Student: The target is a truncated hemoglobin from Cyclobacteriaceae, possibly one domain of it: MNEFQTVYQAIGEEKIKELAKYFYEGVAQNEALRALYPSDLEAAEERLFLFLLQVFGGPTTYSEQRGHPRLRMRHLEWAIDDNMRNHWLSTMFTAMDKISVEQNIKELMMSYFVKVANHMINQ

The starting binder is a nanobody: EVQLVESGGGLVQPGRSLTLSCAASGFTVSRYLMGWYRQAPGKQRELVAAIYNGVTAYADSVKGRFTISRDNAKNSIYLQMNSLRPEDTALYYCAAELNSAFKIYWGQGTQVTVSS

This is the structural model for those sequences.
């Protein structure tokens, strides 16, 4: 078994795109989360896709357009309390279950998302 | 009725271990996102461990020291806490999100105090 240096190298652009798609499909179905997002979910989906590409080791398009990803993440997907953080995380983990990735890569991604979720609260 | 009941907290010395338990009723733990959260006085609640569909994830502050696990027969999750530190002192909560209702259920919490 070969080991990749980054999540991007391991799963590729297409699966990261699917992840962003499935995540926003989940947002659209969750009234509490949907209320926190602007009316144009397609733009939000594209921003998340570019963000995930970069943080997982792919192209840096997100930073070139929007600045450093960590600073911009709060602004776009900010959860306002513990319940919203849980909704966000559950929606992301459900979306990850729909993409076909190896278990060890899924664990790395899930660990990153736990870090993101805690950062949303600690503002 | 959905309920989550935590147990296993207590007073321990630094470097020791504790196991927290969360017994669930009203739903099946294997099908939903389950997590352990903690809240120290004056701080915001922090997610420390999560389990979903057999995949586990941890906050950086506890990785390598804490282990979340699930026992489907007992409809329970656990948090094994090793190498405890004073900064782990907090009220620990079990939480679940049930997909169909998009509702978060929280336990009452169990206190863990690590004192030198």

Where do they meet?

Tutor: On a mostly helical surface, chiefly between target Asp82 and Asn122. All structures and outcomes here are computed rather than measured, and may be mistaken. Numbering is sequential along each chain, with no antibody scheme.

Of the binder's three loops, CDR1 rests on target Ser90 and Phe93, CDR2 reaches target Phe93, Asp97 and Met110, and CDR3 lies by target Asn83, Asn86 and His87. The framework joins in, with binder Arg45 forming a salt bridge to target Asp82.

Student: Do Asn53 to Tyr and Gly54 to Ala together make the nanobody bind better?

Tutor: No, predicted binding is far worse. In CDR2, Asn53 hydrogen-bonds to target Asp97, while Gly54 grazes target Gln103. The variant has no reliable placement on the target, and neither mutation can be blamed alone.

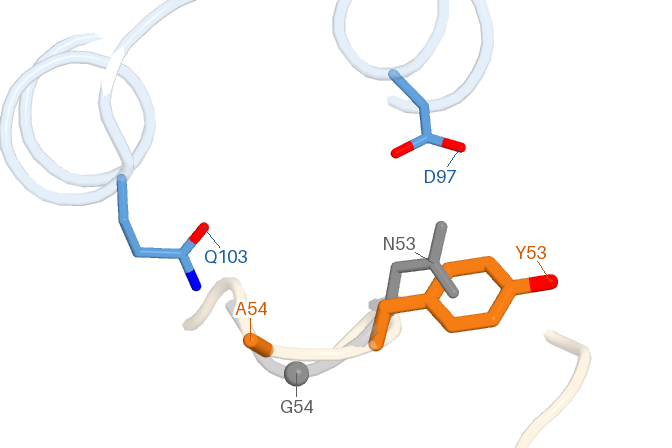
Asn53 to Tyr and Gly54 to Ala overlaid on the earlier pose near target Asp97 and Gln103, with old side chains gray, new ones orange and target residues blue. Here and below, any dashes link polar atoms that lie close in one sampled model; some don't hold up in repeat predictions, and the text doesn't count them.

Student: Is Phe102 to Leu with Lys103 to Phe an upgrade?

Tutor: No, a large predicted downgrade. In CDR3, Phe102 leans against target Asn30 and hydrogen-bonds through its backbone to target His87, which binder Lys103 only brushes. No dependable complex emerges to show which change matters.

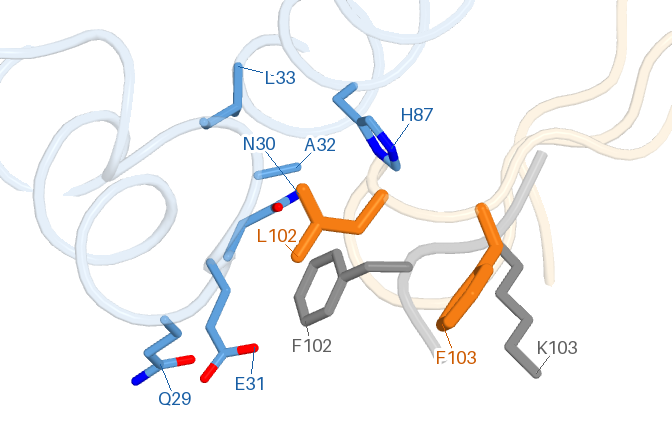
Phe102 to Leu and Lys103 to Phe overlaid on the earlier pose, near target Asn30 and His87.

Student: Is Leu33 to His expected to keep, gain or lose binding?

Tutor: It is expected to lose a great deal. Binder Leu33, in CDR1, sits against target Ser90 and Phe93. The variant's position is uncertain, but a polar imidazole probably suits that aromatic neighbor less than hydrophobic leucine does.

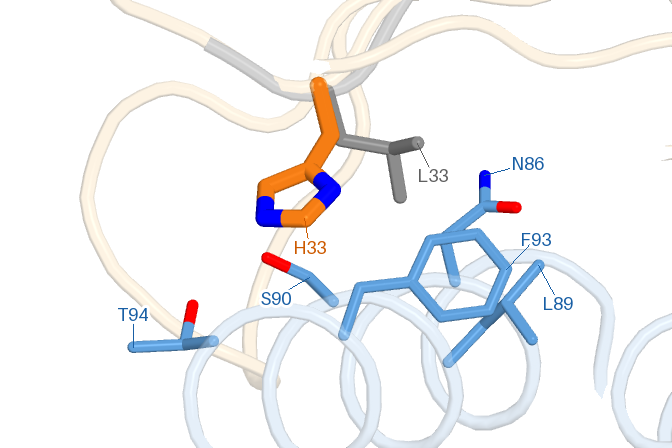
Leu33 to His overlaid on the earlier pose, near target Leu89, Ser90 and Phe93.

Student: How does the Tyr52 to Trp variant compare with the best design so far?

Tutor: It is predicted to bind more weakly, so the starting design stays. Tyr52, in CDR2, rests against target Phe93. Tryptophan's larger ring system may fit poorly there, though no trustworthy placement confirms it.

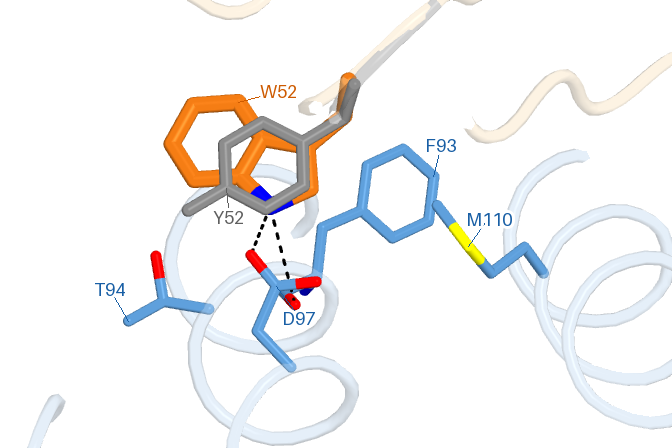
Tyr52 to Trp beside target Phe93, Thr94, Asp97 and Met110.

Student: Does Ile104 to Thr hurt binding?

Tutor: No, it is predicted to help, and it is carried forward. Ile104, in CDR3, touches target Asn83, Asn86 and His87. Threonine stays against Asn86 and adds a hydrogen bond to it, so a small hydroxyl side chain seems to suit this polar patch. Binder Ala57 and Tyr58 also gain contacts with target Ser111.

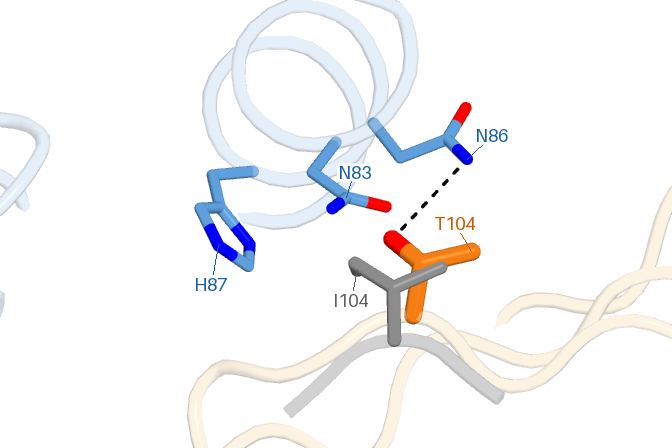
Ile104 to Thr beside target Asn83, Asn86 and His87.

Student: Does Gly54 to Lys improve binding?

Tutor: No, modelled binding is worse. Binder Gly54 now has a backbone hydrogen bond to target Gln103. Lysine keeps it, and binder Ala50 gains contact with target Phe93, so the contacts don't explain the loss.

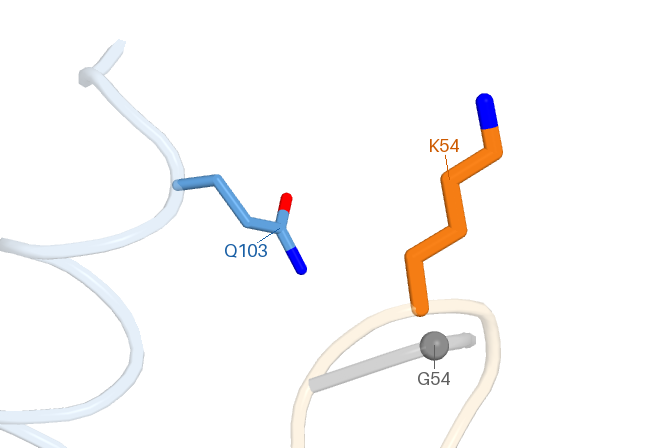
Gly54 to Lys beside target Gln103.

Student: With Thr104 in place, is Leu33 to His an upgrade?

Tutor: No, again a large predicted downgrade. The leucine now nestles against target Leu89 as well as Ser90 and Phe93, while the histidine variant finds no convincing position. This mostly hydrophobic patch appears to need a nonpolar partner.

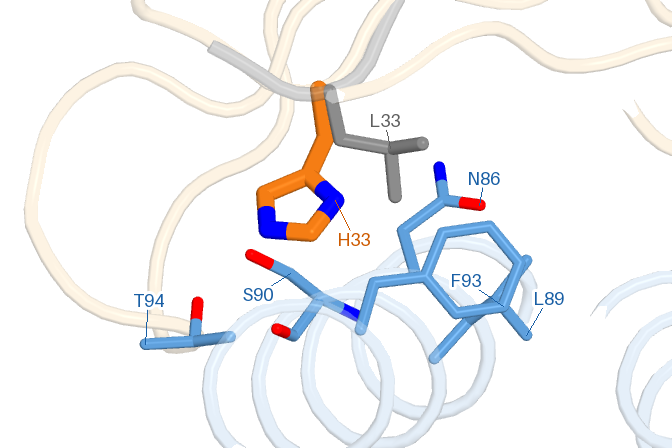
Leu33 to His overlaid on the earlier pose, with target Leu89, Ser90 and Phe93.

Student: Should Ala50 to Gln keep, gain or lose binding?

Tutor: A large loss is expected. Ala50, in CDR2, only skims target Phe93, and the variant cannot be placed with confidence. Light contact need not mean spare room: glutamine may be too long or too polar here.

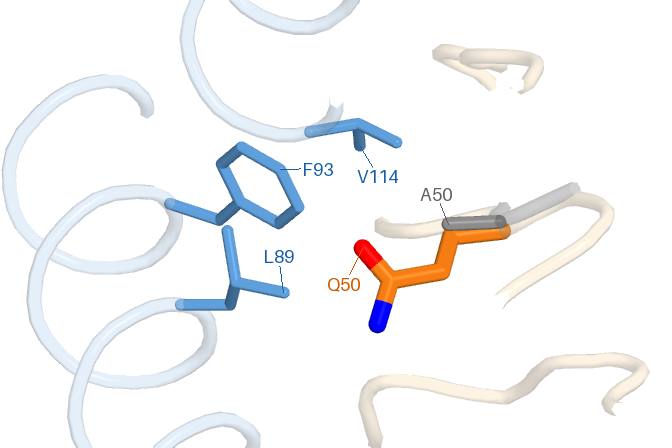
Ala50 to Gln beside target Leu89, Phe93 and Val114.

Student: Describe how the Thr56 to Asn variant binds.

Tutor: In the prediction, about as well as the best design so far, which keeps Thr56. This CDR2 threonine grazes target Glu107 and Ser111, and asparagine grazes only Glu107. Exchanging small polar groups probably matters little with so little contact.

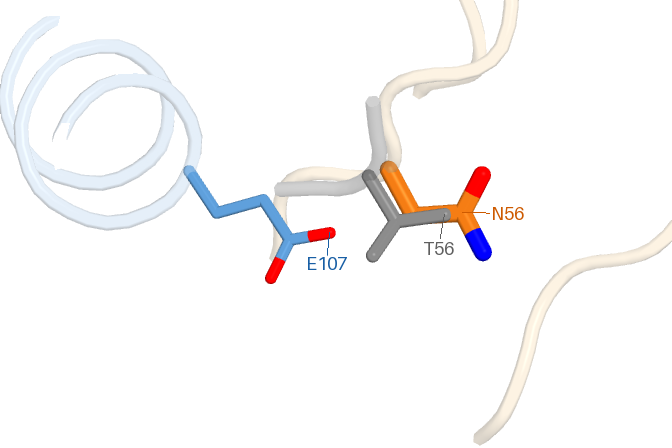
Thr56 to Asn beside target Glu107.

Student: Does Gly54 to Phe hurt?

Tutor: Yes, it hurts predicted binding. The backbone hydrogen bond to target Gln103 survives, as with lysine. Since two such different side chains both fare worse, the loop may favor a backbone shape that glycine adopts more easily.

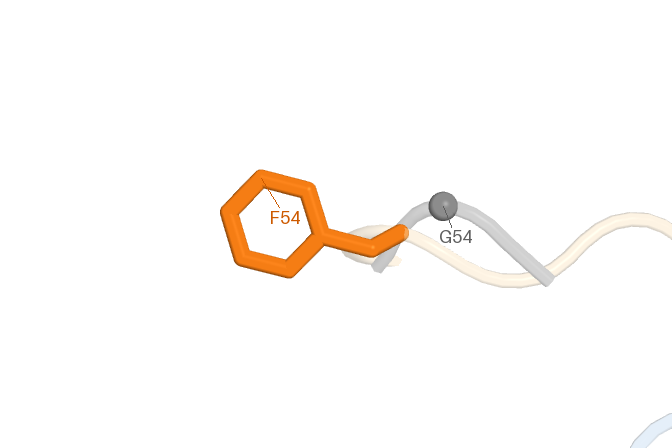
Gly54 to Phe, with no target residue close enough to be drawn.

Student: Does Val55 to Ser make it bind better?

Tutor: Yes, predicted binding goes up, and Ser55 is kept. Like valine, this CDR2 serine lies against target Lys106, Glu107 and Met110, but it also hydrogen-bonds to target Gln103. New hydrogen bonds also link binder Tyr52 to target Thr94 and the binder's Thr56 backbone to target Glu107. The smaller residue may let the loop settle more snugly.

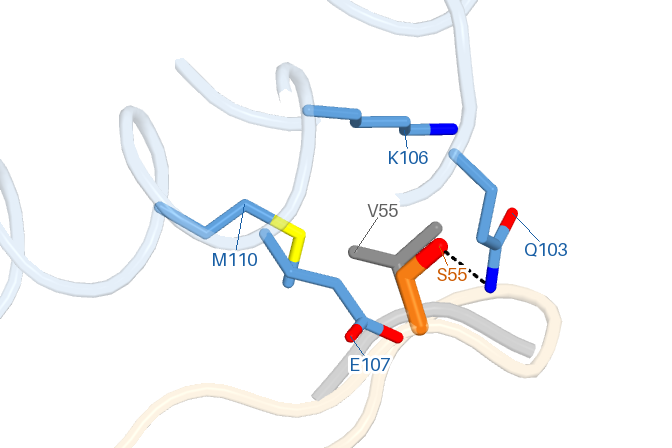
Val55 to Ser among target Gln103, Lys106, Glu107 and Met110.

Student: Is Phe102 to Gly with Lys103 to Arg an upgrade?

Tutor: No, more of a predicted sidegrade, and it isn't kept. Glycine gives up the contact with target Asn30 but retains the backbone hydrogen bond to target His87, which arginine, like lysine, hardly reaches. The ring seems dispensable in this pairing.

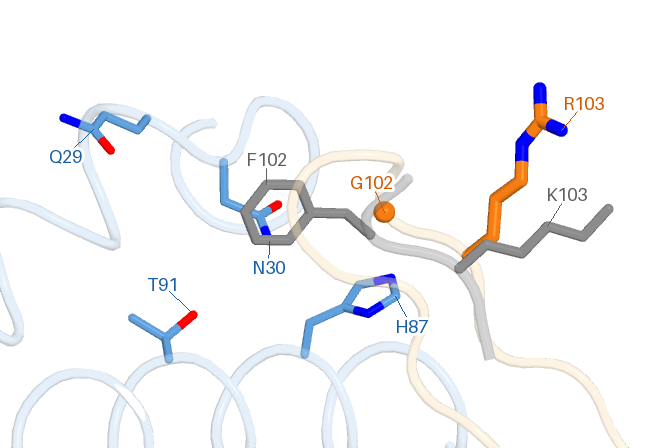
Phe102 to Gly and Lys103 to Arg near target Asn30, His87 and Thr91.

Student: Would Tyr52 to Phe keep, gain or lose binding?

Tutor: It is expected to lose heavily. Binder Tyr52 contacts target Phe93, Thr94 and Asp97, with a hydrogen bond to Thr94. Phenylalanine lacks the hydroxyl, which may matter in this particular design, but the variant yields no reliable structure to check.

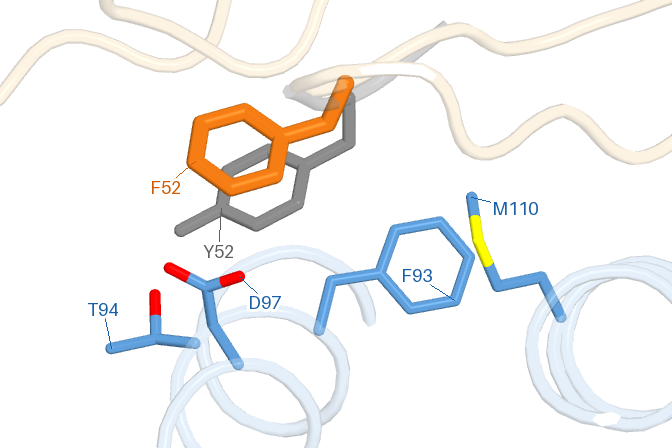
Tyr52 to Phe overlaid on the earlier pose, near target Phe93, Thr94 and Asp97.

Student: How does Asn53 to Arg compare with the best design so far?

Tutor: Computed binding is about the same, so Asn53 stays. Its hydrogen bond to target Asp97 becomes a salt bridge. Either polar partner seems to satisfy that carboxylate, with no evident reward for the charge.

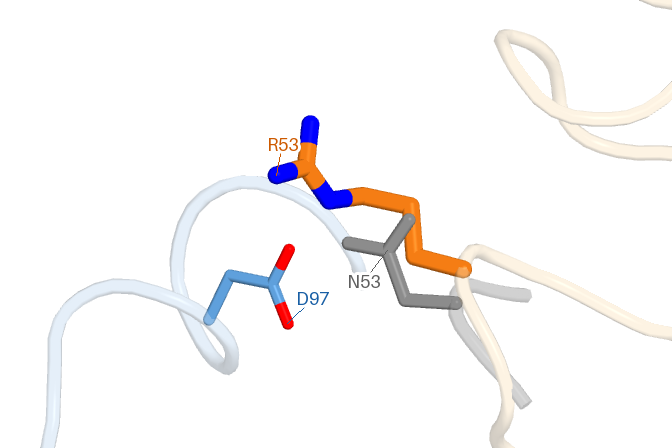
Asn53 to Arg beside target Asp97.

Student: Does Ser55 to Phe hurt binding?

Tutor: Yes, it is predicted to. The ring touches target Gln103, Lys106, Glu107 and Met110, but the hydrogen bonds to Gln103 from binder Ser55 and the Gly54 backbone both disappear. Bulk apparently suits this spot less than a small polar group.

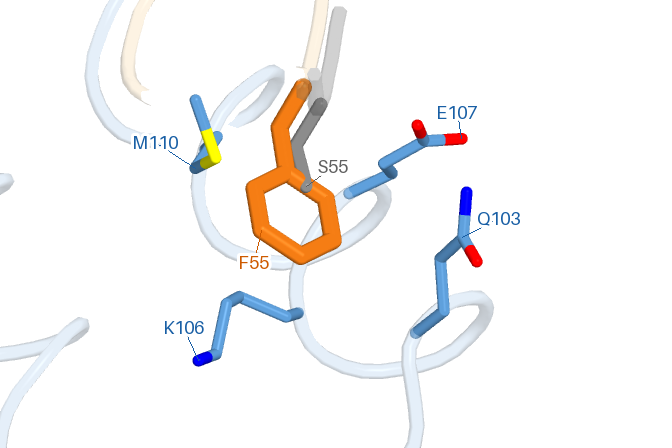
Ser55 to Phe among target Gln103, Lys106, Glu107 and Met110.

Student: Do Tyr52 to Arg and Ala57 to Ser improve binding?

Tutor: No, modelled binding is far worse. Binder Tyr52 covers target Phe93, Thr94 and Asp97, and binder Ala57 meets target Met110 and Ser111. Both mutations add polarity beside hydrophobic residues, a plausible cost, but the variant has no credible placement and their effects can't be separated.

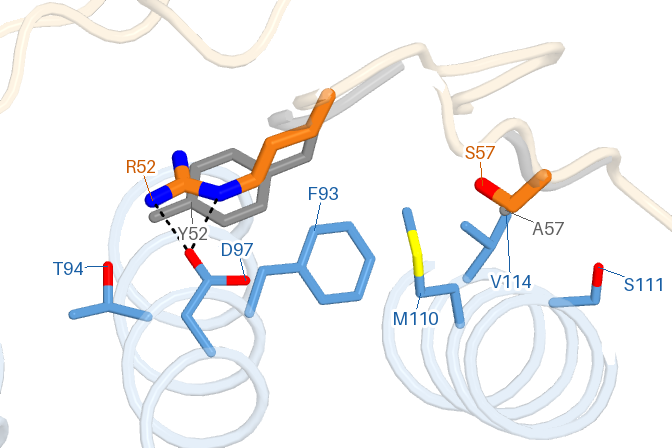
Tyr52 to Arg and Ala57 to Ser near target Phe93, Asp97, Met110 and Ser111.

Student: Is Asn53 to Tyr with Ser55 to Ile an upgrade?

Tutor: No, a steep predicted downgrade. Bulkier residues replace the hydrogen-bond partners of target Asp97 and Gln103, and no dependable complex results. Both variants containing Tyr53 fare badly, though neither isolates it.

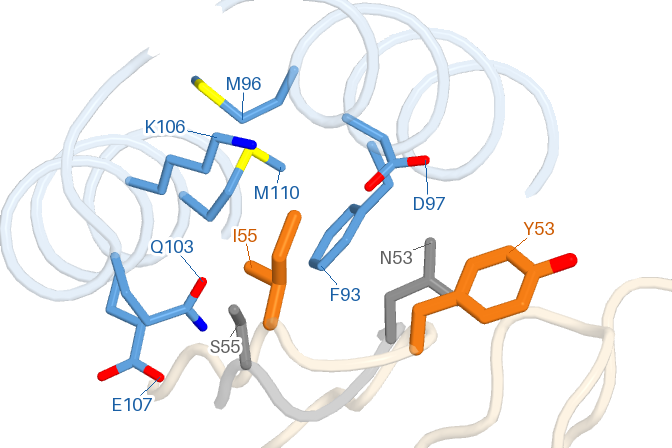
Asn53 to Tyr and Ser55 to Ile overlaid on the earlier pose, near target Asp97, Gln103 and Met110.

Student: Is Leu98 to Asp expected to keep, gain or lose binding?

Tutor: It is expected to gain, and Asp98 is carried forward. Neither residue at this CDR3 position touches the target consistently. Binder Asn99 gains contact with target Ser90, while binder Ser55 loses its hydrogen bond to target Gln103. The contacts give no clear explanation; an effect on loop shape is possible.

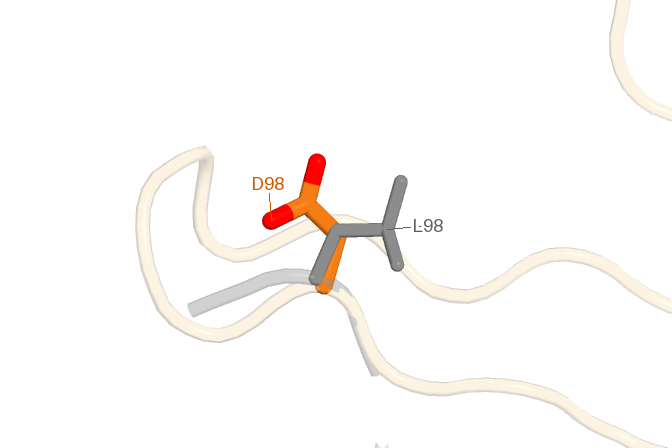
Leu98 to Asp, with no target residue near enough to be drawn.

Student: Describe how Tyr52 to Phe with Glu97 to Ile compares with the best design so far.

Tutor: It is predicted to bind more tightly, and both are kept. Binder Phe52 loses the hydrogen bond to target Thr94 but lies against target Phe93, Thr94 and Asp97. In CDR3, Ile97 stays against target Asn86 and His87, giving up glutamate's hydrogen bond to His87 and its contact with target Ser90.

Binder Asn99 now hydrogen-bonds to target His87 and Asn30, and binder Ser55 regains its bond to target Gln103, although binder Gly54 loses its own. Since Phe52 alone fares far worse in an earlier design, its effect probably depends on Ile97, Asp98 or both.

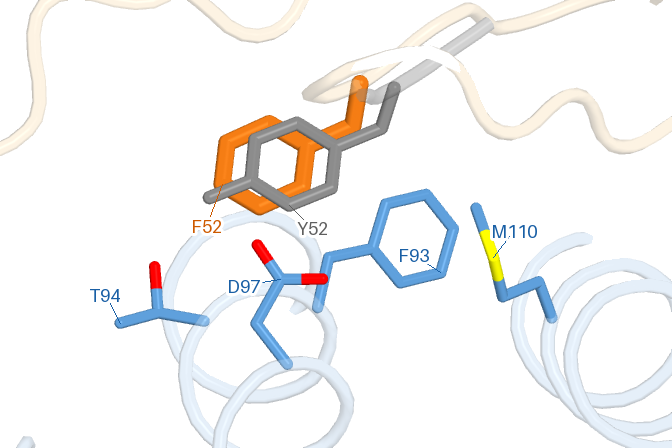
Tyr52 to Phe beside target Phe93, Thr94, Asp97 and Met110.

Student: Which design is best overall?

Tutor: That one, combining Tyr52 to Phe, Val55 to Ser, Glu97 to Ile, Leu98 to Asp and Ile104 to Thr. Its predicted binding is far better than the start's, and its interface is confidently modelled: EVQLVESGGGLVQPGRSLTLSCAASGFTVSRYLMGWYRQAPGKQRELVAAIFNGSTAYADSVKGRFTISRDNAKNSIYLQMNSLRPEDTALYYCAAIDNSAFKTYWGQGTQVTVSS

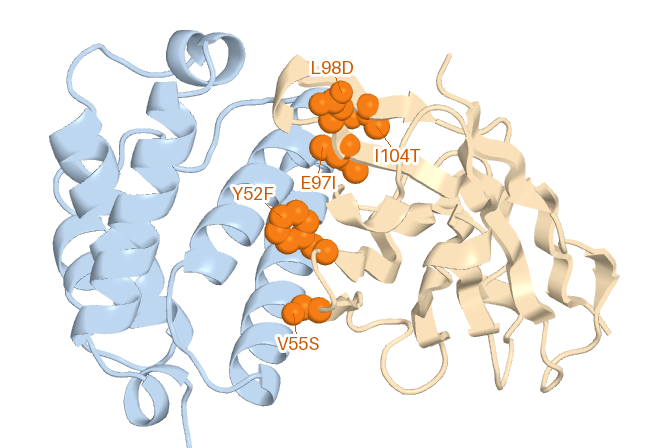
The whole final complex, with the target pale blue, the binder pale orange and side chains that differ from the start as orange spheres.

Student: So what does this target want from a binder?

Tutor: The predictions favor a hydrophobic center bordered by hydrogen bonds. Binder Leu33 and a six-membered aromatic ring at 52 cover the patch around target Phe93, with phenylalanine favored only alongside Ile97 and Asp98. In CDR2, they favor asparagine or arginine at 53 for target Asp97, glycine at 54, and a small serine at 55 near target Gln103.

In CDR3, polar Thr104 meets target Asn83 and Asn86, and Asn99 meets target His87. Framework Tyr37, Arg45 and Leu47 keep their bonds to target Asn86, Asp82 and Asn118 respectively, though no variant tests them.

On the binder, the predictions disfavor histidine at 33, glutamine at 50, tryptophan at 52, and bulky side chains at 54 or 55. They also favor judging mutations in context, since the same one can rank very differently in different company.